# Side-chain substitutions in a minibinder against histidyl-tRNA synthetase

Target, a histidyl-tRNA synthetase sequence from Bacilli: MLALEEEGIELDIEENLDLFIVTMGDQADRYAVKLLNHLRHNGIKADKDYLQRKIKGQMKQADRLGAKFTIVIGDQELENNKIDVKNMTTGESETIELDALVEYFKK

Starting binder, 75 residues: SIVMMRILKKAAKKLAKAAKTKSDDEFDREADRIFDEMNRELERRGAAGDKARANRYFAEIYLDLLLWRKRRRAQ

Predicted structure:
Amino acid sequence: MLALEEEGIELDIEENLDLFIVTMGDQADRYAVKLLNHLRHNGIKADKDYLQRKIKGQMKQADRLGAKFTIVIGDQELENNKIDVKNMTTGESETIELDALVEYFKK
Amino acid sequence: SIVMMRILKKAAKKLAKAAKTKSDDEFDREADRIFDEMNRELERRGAAGDKARANRYFAEIYLDLLLWRKRRRAQ
Repeated sequence: MLALEEEGIELDIEENLDLFIVTMGDQADRYAVKLLNHLRHNGIKADKDYLQRKIKGQMKQADRLGAKFTIVIGDQELENNKIDVKNMTTGESETIELDALVEYFKK
Repeated sequence: SIVMMRILKKAAKKLAKAAKTKSDDEFDREADRIFDEMNRELERRGAAGDKARANRYFAEIYLDLLLWRKRRRAQ
């Protein structure tokens, strides 16, 4: 029986990332740059992948960075103006309009 | 697509099994192998048009398993 209580990871938490933006496709990636700037201007600590990783790799990065929330943006999200905001602590998601993202973080 | 869902379900089962048994580094590498195998199988079975959907479902499952593993370690 293995002991599961020890954390093998020590982390110098110098910043708490609020949101990691995961993208699928070039259009979403370009949009996410604009979205990132907008979020940051509104005080939201957001980041995205700049290395064009596949979506699985971006999910790993979001987890490793300790993001409190993630969103996935692909062509459908841009077309429908809808995203699921995933709470990385609970694993629960909430569907909101893409335009309402700043308001989501102010509540 | 029935074909996509069957392929995805097989990949998800392998991923869940790996999540229960592998270290973090091994889980990540095994997840990459399973992901690549899933995509090759989609192409072989004529379901290449479903790759974007399957990749997204896979990535969501992968993230859920990462979070589950993290909660398990915290207990």

The site centred on a target helix bearing Ile55, Lys56, Met59, Lys60 and Asp63, and extended over the strand residues Met24, Val72 and Lys86 and the loop residue Met88. Helix 2 of the binder paired Asp28 and Asp32 with the lysines of that helix. Helix 3 laid Ala59, Tyr62 and Leu63 against target Met59 and formed salt bridges to target Glu77, Lys86 and Asp63. All structures and outcomes were computed, and none was measured by experiment.

## 1. Asp64Tyr

The binder carrying Asp64Tyr was predicted to fall far short of the starting design. Asp64, on helix 3, had formed a salt bridge with target Lys86. The mutant could not be placed reliably on the target, perhaps because a bulky, neutral ring had replaced the lysine's charge partner.

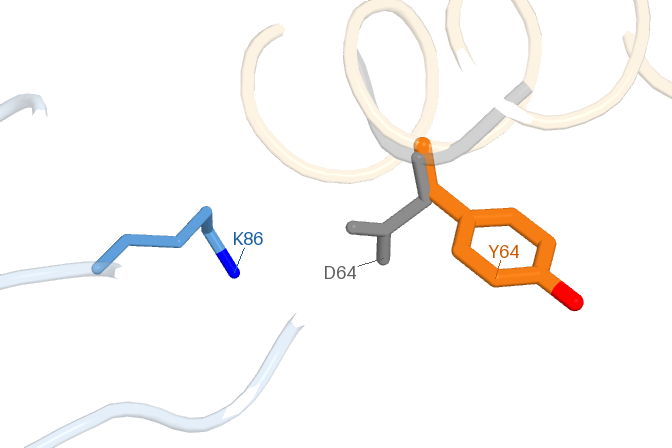
Asp64Tyr near target Lys86, with the old side chain in gray, the new one in orange and the target in blue. Dashes in these pictures mark polar contacts in a single prediction; some don't hold up in repeat predictions, and the text doesn't count them.

## 2. Ala52Gln

After Ala52Gln, the predicted affinity was higher. Ala52, on helix 3, had only grazed target Met24, whereas the longer glutamine packed against it, probably filling space that a methyl group could not. This mutant became the working design.

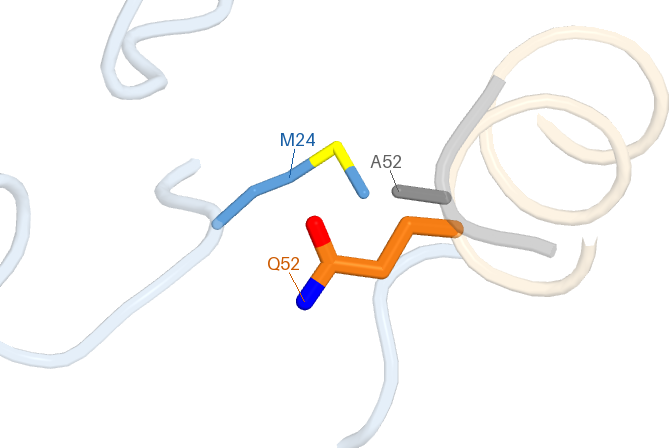
Ala52Gln beside target Met24.

## 3. Ala16Arg

Modelled binding improved with Ala16Arg, and the substitution was kept. Neither residue made a persistent contact with the target from this position on helix 1, so the contacts did not explain the gain.

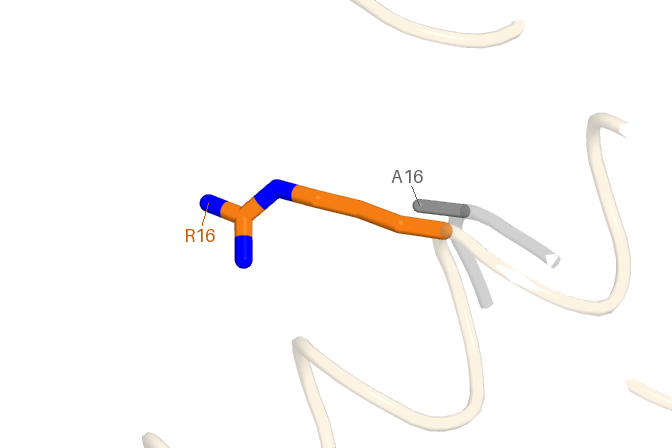
Ala16Arg, with no target residue near enough to be drawn.

## 4. Glu60Trp

There was reason to expect that Glu60Trp strengthened binding. Glu60, on helix 3, had scarcely reached target Met59, but tryptophan packed on Met59, Thr70, Val72 and Lys86. Its broad ring appeared to suit this largely nonpolar surface better than a carboxylate did.

Elsewhere, binder Phe35 gained packing on target Ile55, Gln52 hydrogen-bonded to the backbone of target Asp75, and Asp28 formed a backbone hydrogen bond to target Lys56. Binder Arg56 lost its packing on target Val72. Trp60 was carried forward.

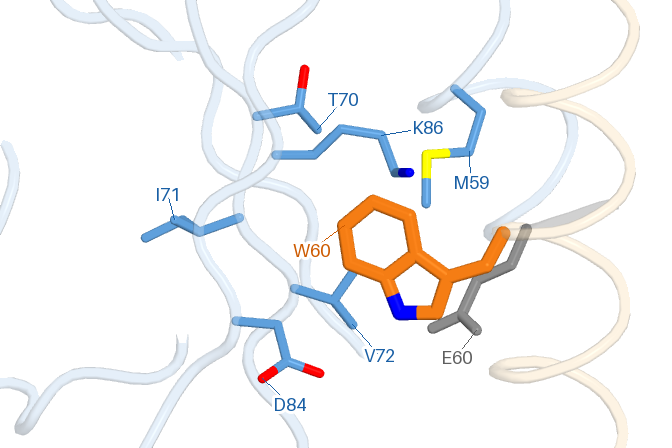
Glu60Trp among target Met59, Thr70, Ile71, Val72, Asp84 and Lys86.

## 5. Leu63Trp

Carrying Leu63Trp, the binder formed a weaker predicted interaction than the working design. Leu63, on helix 3, had packed on target Met59, Thr70, Lys86 and Met88. Tryptophan retained these, added Val22, Ala62 and Val72, and hydrogen-bonded to the Met59 backbone.

However, binder Asp28 and Asp32 lost their salt bridges to target Lys56, while new ones linked Asp32 to target Lys60 and binder Asp36 to Lys56. The larger ring may have shifted helix 2 at a cost that outweighed the extra packing.

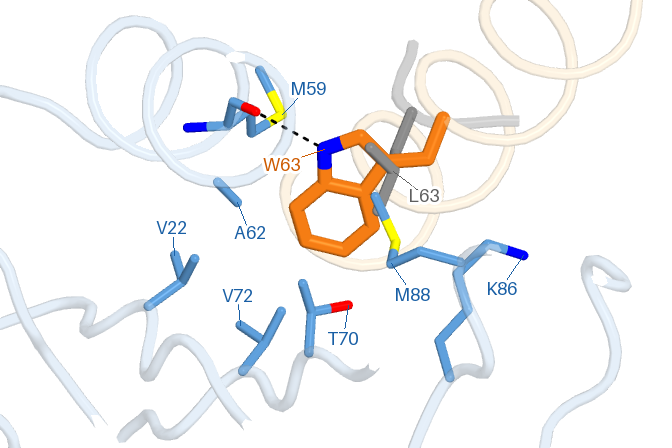
Leu63Trp among target Val22, Met59, Ala62, Thr70, Val72, Lys86 and Met88.

## 6. Ala31Pro

Ala31Pro was classed as strongly affinity-lowering in the prediction. Proline packed on target Lys56, which alanine had only brushed, but binder Asp28 lost its salt bridge to that lysine. Lacking an amide hydrogen, proline probably disturbed helix 2.

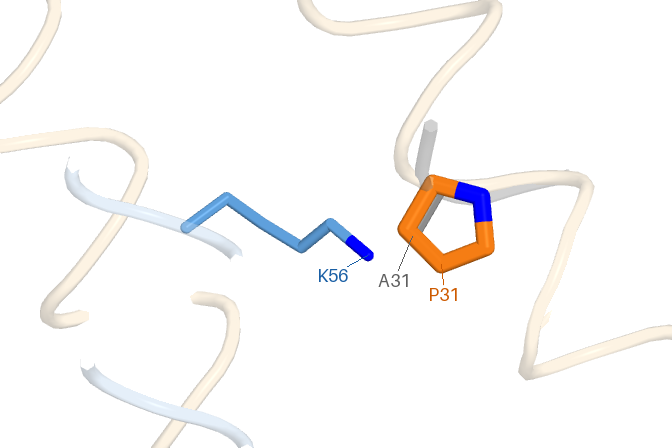
Ala31Pro beside target Lys56.

## 7. Leu67Ala

The Leu67Ala mutant was computed to underperform the working design by a wide margin. Both side chains packed on target Met88 from helix 3, although alanine presumably covered less of it. Binder Phe35 also lost its packing on target Lys54, and Asp28 its backbone hydrogen bond.

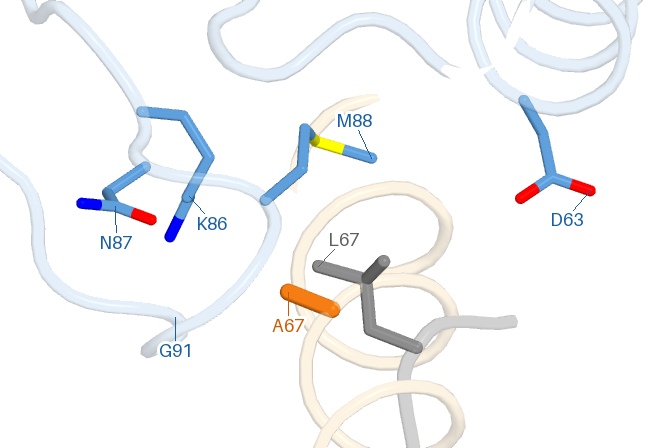
Leu67Ala near target Asp63, Lys86, Asn87, Met88 and Gly91.

## 8. Leu66Asn

After Leu66Asn, the expected affinity was much lower. Leu66, on helix 3, had packed on target Asp63, and the mutant yielded no dependable bound structure. Asparagine is polar and a poor helix former, and either property could have been responsible.

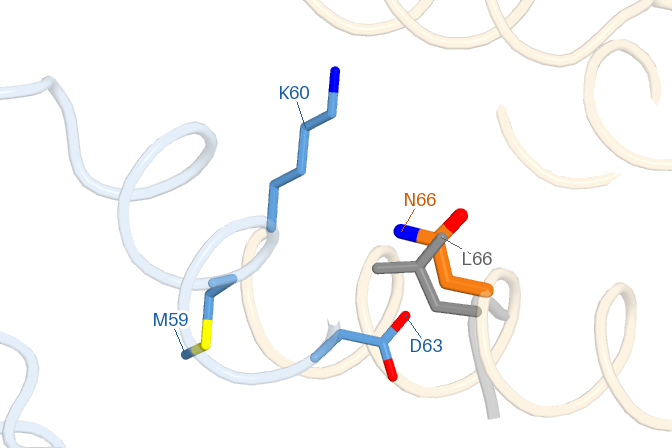
Leu66Asn near target Met59, Lys60 and Asp63.

## 9. Trp60Leu

Predicted binding worsened sharply with Trp60Leu. Leucine kept the contact with target Met59 but gave up Thr70, Val72 and Lys86. The hydrogen bonds from binder Gln52 to target Asp75 and from Asp28 to target Lys56 disappeared, as did a salt bridge between binder Asp36 and target Lys54. Together with Glu60Trp, this suggested that the position needed the breadth of the ring as well as hydrophobicity.

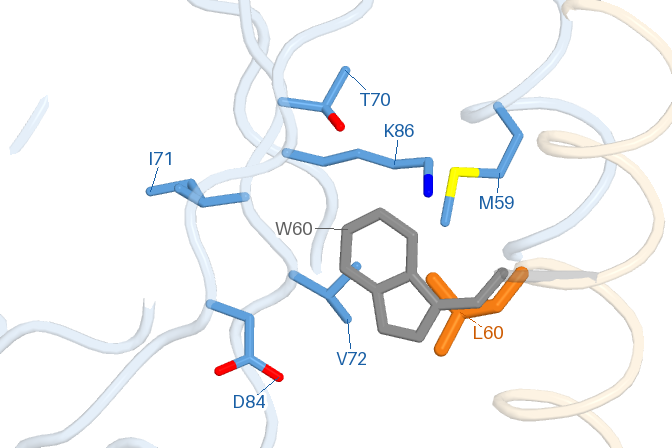
Trp60Leu among target Met59, Thr70, Ile71, Val72, Asp84 and Lys86.

## 10. Leu67Lys

Leu67Lys was expected to make binding much weaker. Lysine still packed on target Met88 and added a salt bridge to target Asp63, while binder Arg56 regained target Val72 and Asp28 lost its backbone hydrogen bond. The new charge pair apparently could not compensate for removing leucine's branched, nonpolar surface.

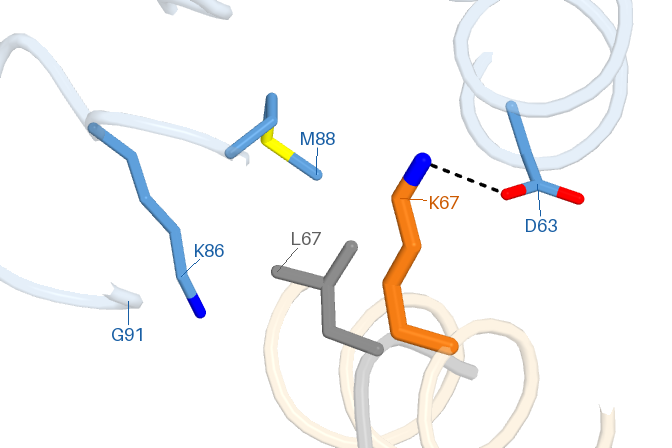
Leu67Lys near target Asp63, Lys86, Met88 and Gly91.

## 11. Leu66Ile

With Leu66Ile, the modelled interaction roughly matched that of the working design. Isoleucine packed on target Asp63 as leucine had. Unlike asparagine, it preserved nonpolar bulk, which seemed to matter more here than the branching pattern. Leu66 was retained.

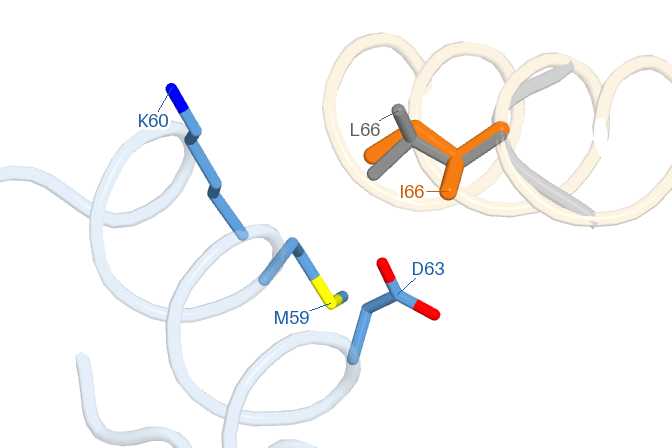
Leu66Ile near target Met59, Lys60 and Asp63.

## 12. Asn55Gln

The prediction marked Asn55Gln as affinity-lowering. Binder Asn55, on helix 3, had packed on target Ile55, whereas glutamine only skimmed Ile55 and Met24. Asp28 again lost its backbone hydrogen bond. The additional methylene may have moved the amide out of a close fit.

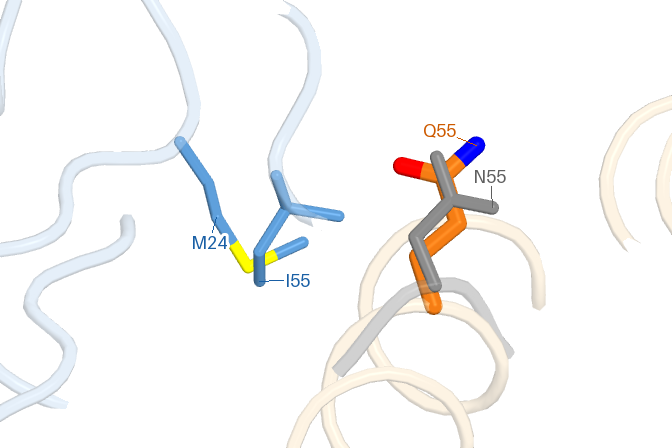
Asn55Gln beside target Met24 and Ile55.

## 13. Asp28Ser

The binder carrying Asp28Ser was predicted to perform far below the working design. Asp28, on helix 2, had formed salt bridges with target Lys56 and Lys60 and packed on the latter. Serine kept the backbone hydrogen bond to Lys56 and added another hydrogen bond, but made neither salt bridge. Binder Tyr62 also lost its packing on Lys60, while Arg56 gained packing on target Glu77. A neutral hydroxyl was probably a poor replacement for a charge shared between two lysines.

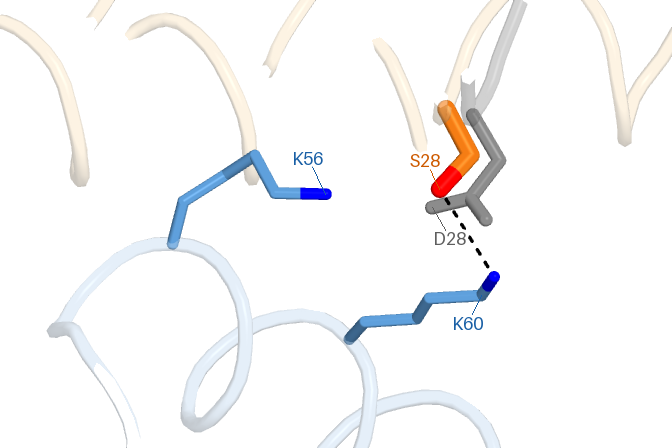
Asp28Ser beside target Lys56 and Lys60.

## 14. Arg56Leu

After Arg56Leu, the computed affinity was lower. Arg56, on helix 3, had packed on target Met24 and formed a salt bridge with target Glu77. Leucine exchanged both for packing on target Val72, which apparently was not enough in return. Binder Arg53 gained packing on target Gln76, and Asp28 lost its backbone hydrogen bond.

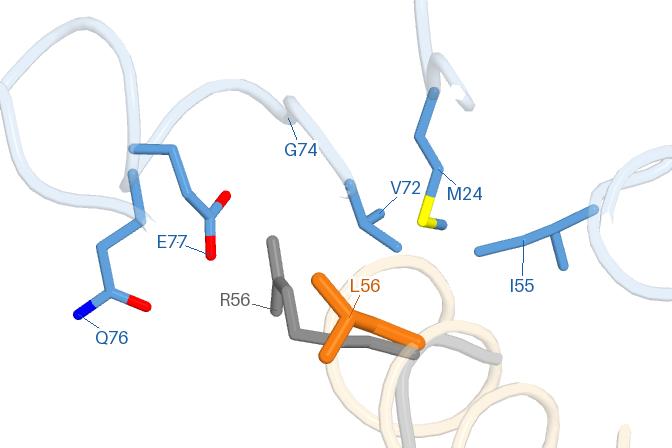
Arg56Leu near target Met24, Ile55, Val72, Gly74, Gln76 and Glu77.

## 15. Asn55Val

Modelled binding deteriorated greatly with Asn55Val. Valine added target Met24 to the existing contact with target Ile55, but binder Phe35 lost its packing on target Lys54 and Ile55, and Asp28 its backbone hydrogen bond. The local gain seemed to come at the expense of helix 2.

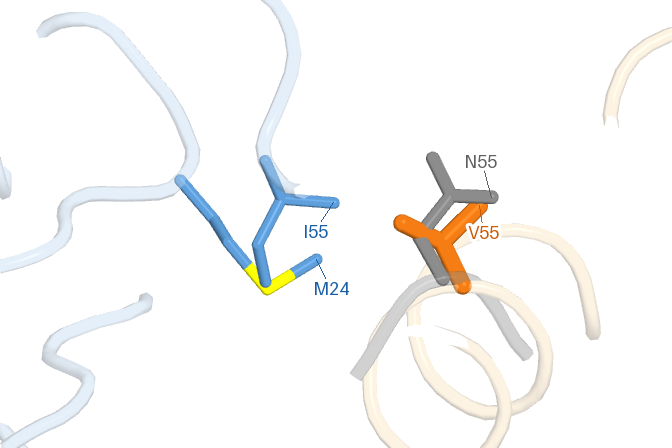
Asn55Val beside target Met24 and Ile55.

## 16. Asn55Leu

There was reason to expect much weaker binding from Asn55Leu. Like valine, leucine packed on target Met24 and Ile55, and the same Phe35 and Asp28 contacts were lost. Since leucine is a good helix former and glutamine had also fared poorly, the preference for asparagine probably reflected both its size and its polarity.

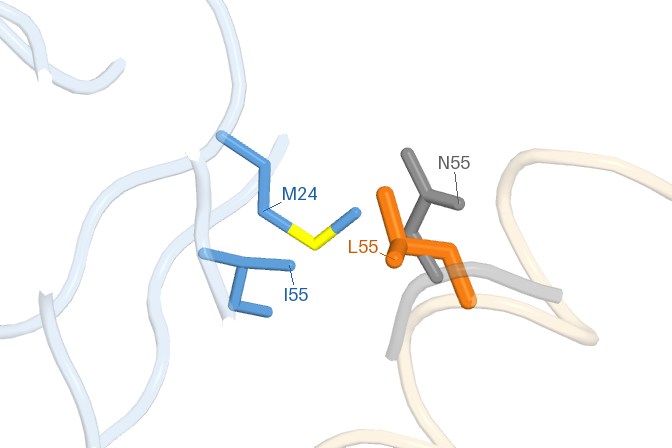
Asn55Leu beside target Met24 and Ile55.

## 17. Leu67Phe

Carrying Leu67Phe, the binder formed a far weaker predicted interaction than the working design. The ring left target Met88 and lay on Thr89, Thr90 and Gly91, while binder Gln52 lost packing on target Asp75. With smaller, charged and aromatic replacements all disfavoured, leucine appeared to offer the closest fit to Met88.

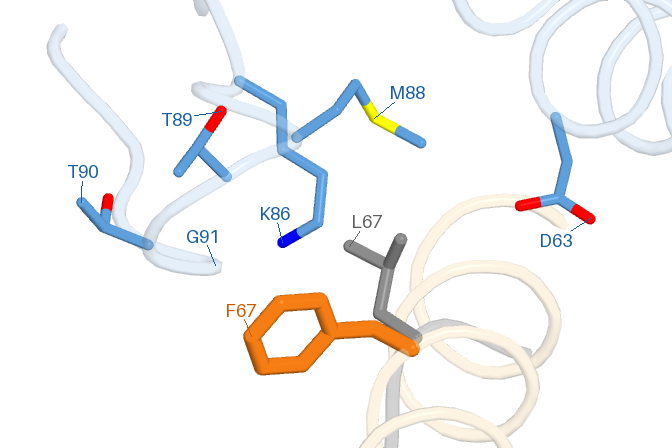
Leu67Phe near target Asp63, Lys86, Met88, Thr89, Thr90 and Gly91.

## 18. Arg56Ile

Arg56Ile was predicted to be affinity-enhancing and was kept. Like leucine, isoleucine gave up target Met24 and Glu77, but it packed on target Ile55 as well as Val72. Binder Gln52 gained a hydrogen bond to the backbone of target Met24, Asn55 packed on that methionine, and Arg53 hydrogen-bonded to target Gln76.

Isoleucine's β-branched shape may therefore have seated helix 3 in a way that leucine could not. Binder Leu66 lost its packing on target Asp63 and Asp28 lost its backbone hydrogen bond, so neither contact seemed essential.

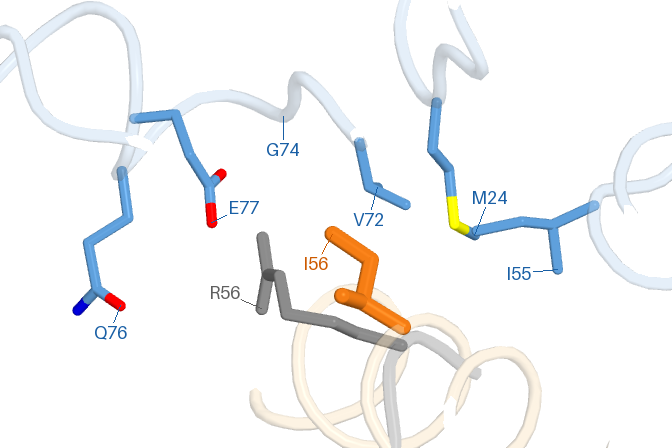
Arg56Ile near target Met24, Ile55, Val72, Gly74, Gln76 and Glu77.

## What the target favoured

The best design, Ala16Arg/Ala52Gln/Arg56Ile/Glu60Trp, had a confidently modelled interface and was predicted to bind far better than the starting binder.

Final sequence: SIVMMRILKKAAKKLRKAAKTKSDDEFDREADRIFDEMNRELERRGAAGDKQRANIYFAWIYLDLLLWRKRRRAQ

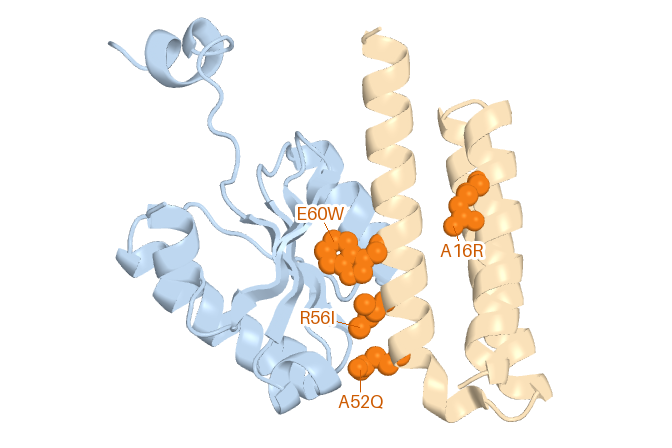
The whole final complex, with the target in pale blue, the binder in pale orange and the side chains that differ from the start as orange spheres.

The predictions favoured a closely fitted nonpolar face on binder helix 3: a broad tryptophan at 60 over target Met59, Thr70 and Val72, isoleucine at 56 against target Ile55 and Val72, and leucines at 63 and 67 against target Met88. Position 66 accepted either leucine or isoleucine.

Around this core they favoured polar residues: glutamine at 52, reaching target Met24 and Asp75, asparagine at 55, and aspartates at 28, facing target Lys56 and Lys60, and at 64, facing target Lys86. Arginine at 16 was preferred to alanine for no evident reason.

They disfavoured removing either aspartate, placing proline at 31 or asparagine at 66, shrinking 60 or 67, and putting aromatic rings at 63 or 67. Lysine at 67, leucine at 56 and longer or nonpolar residues at 55 were also best avoided. Added contacts were an unreliable guide, since several mutants gained them locally while losing others on helix 2.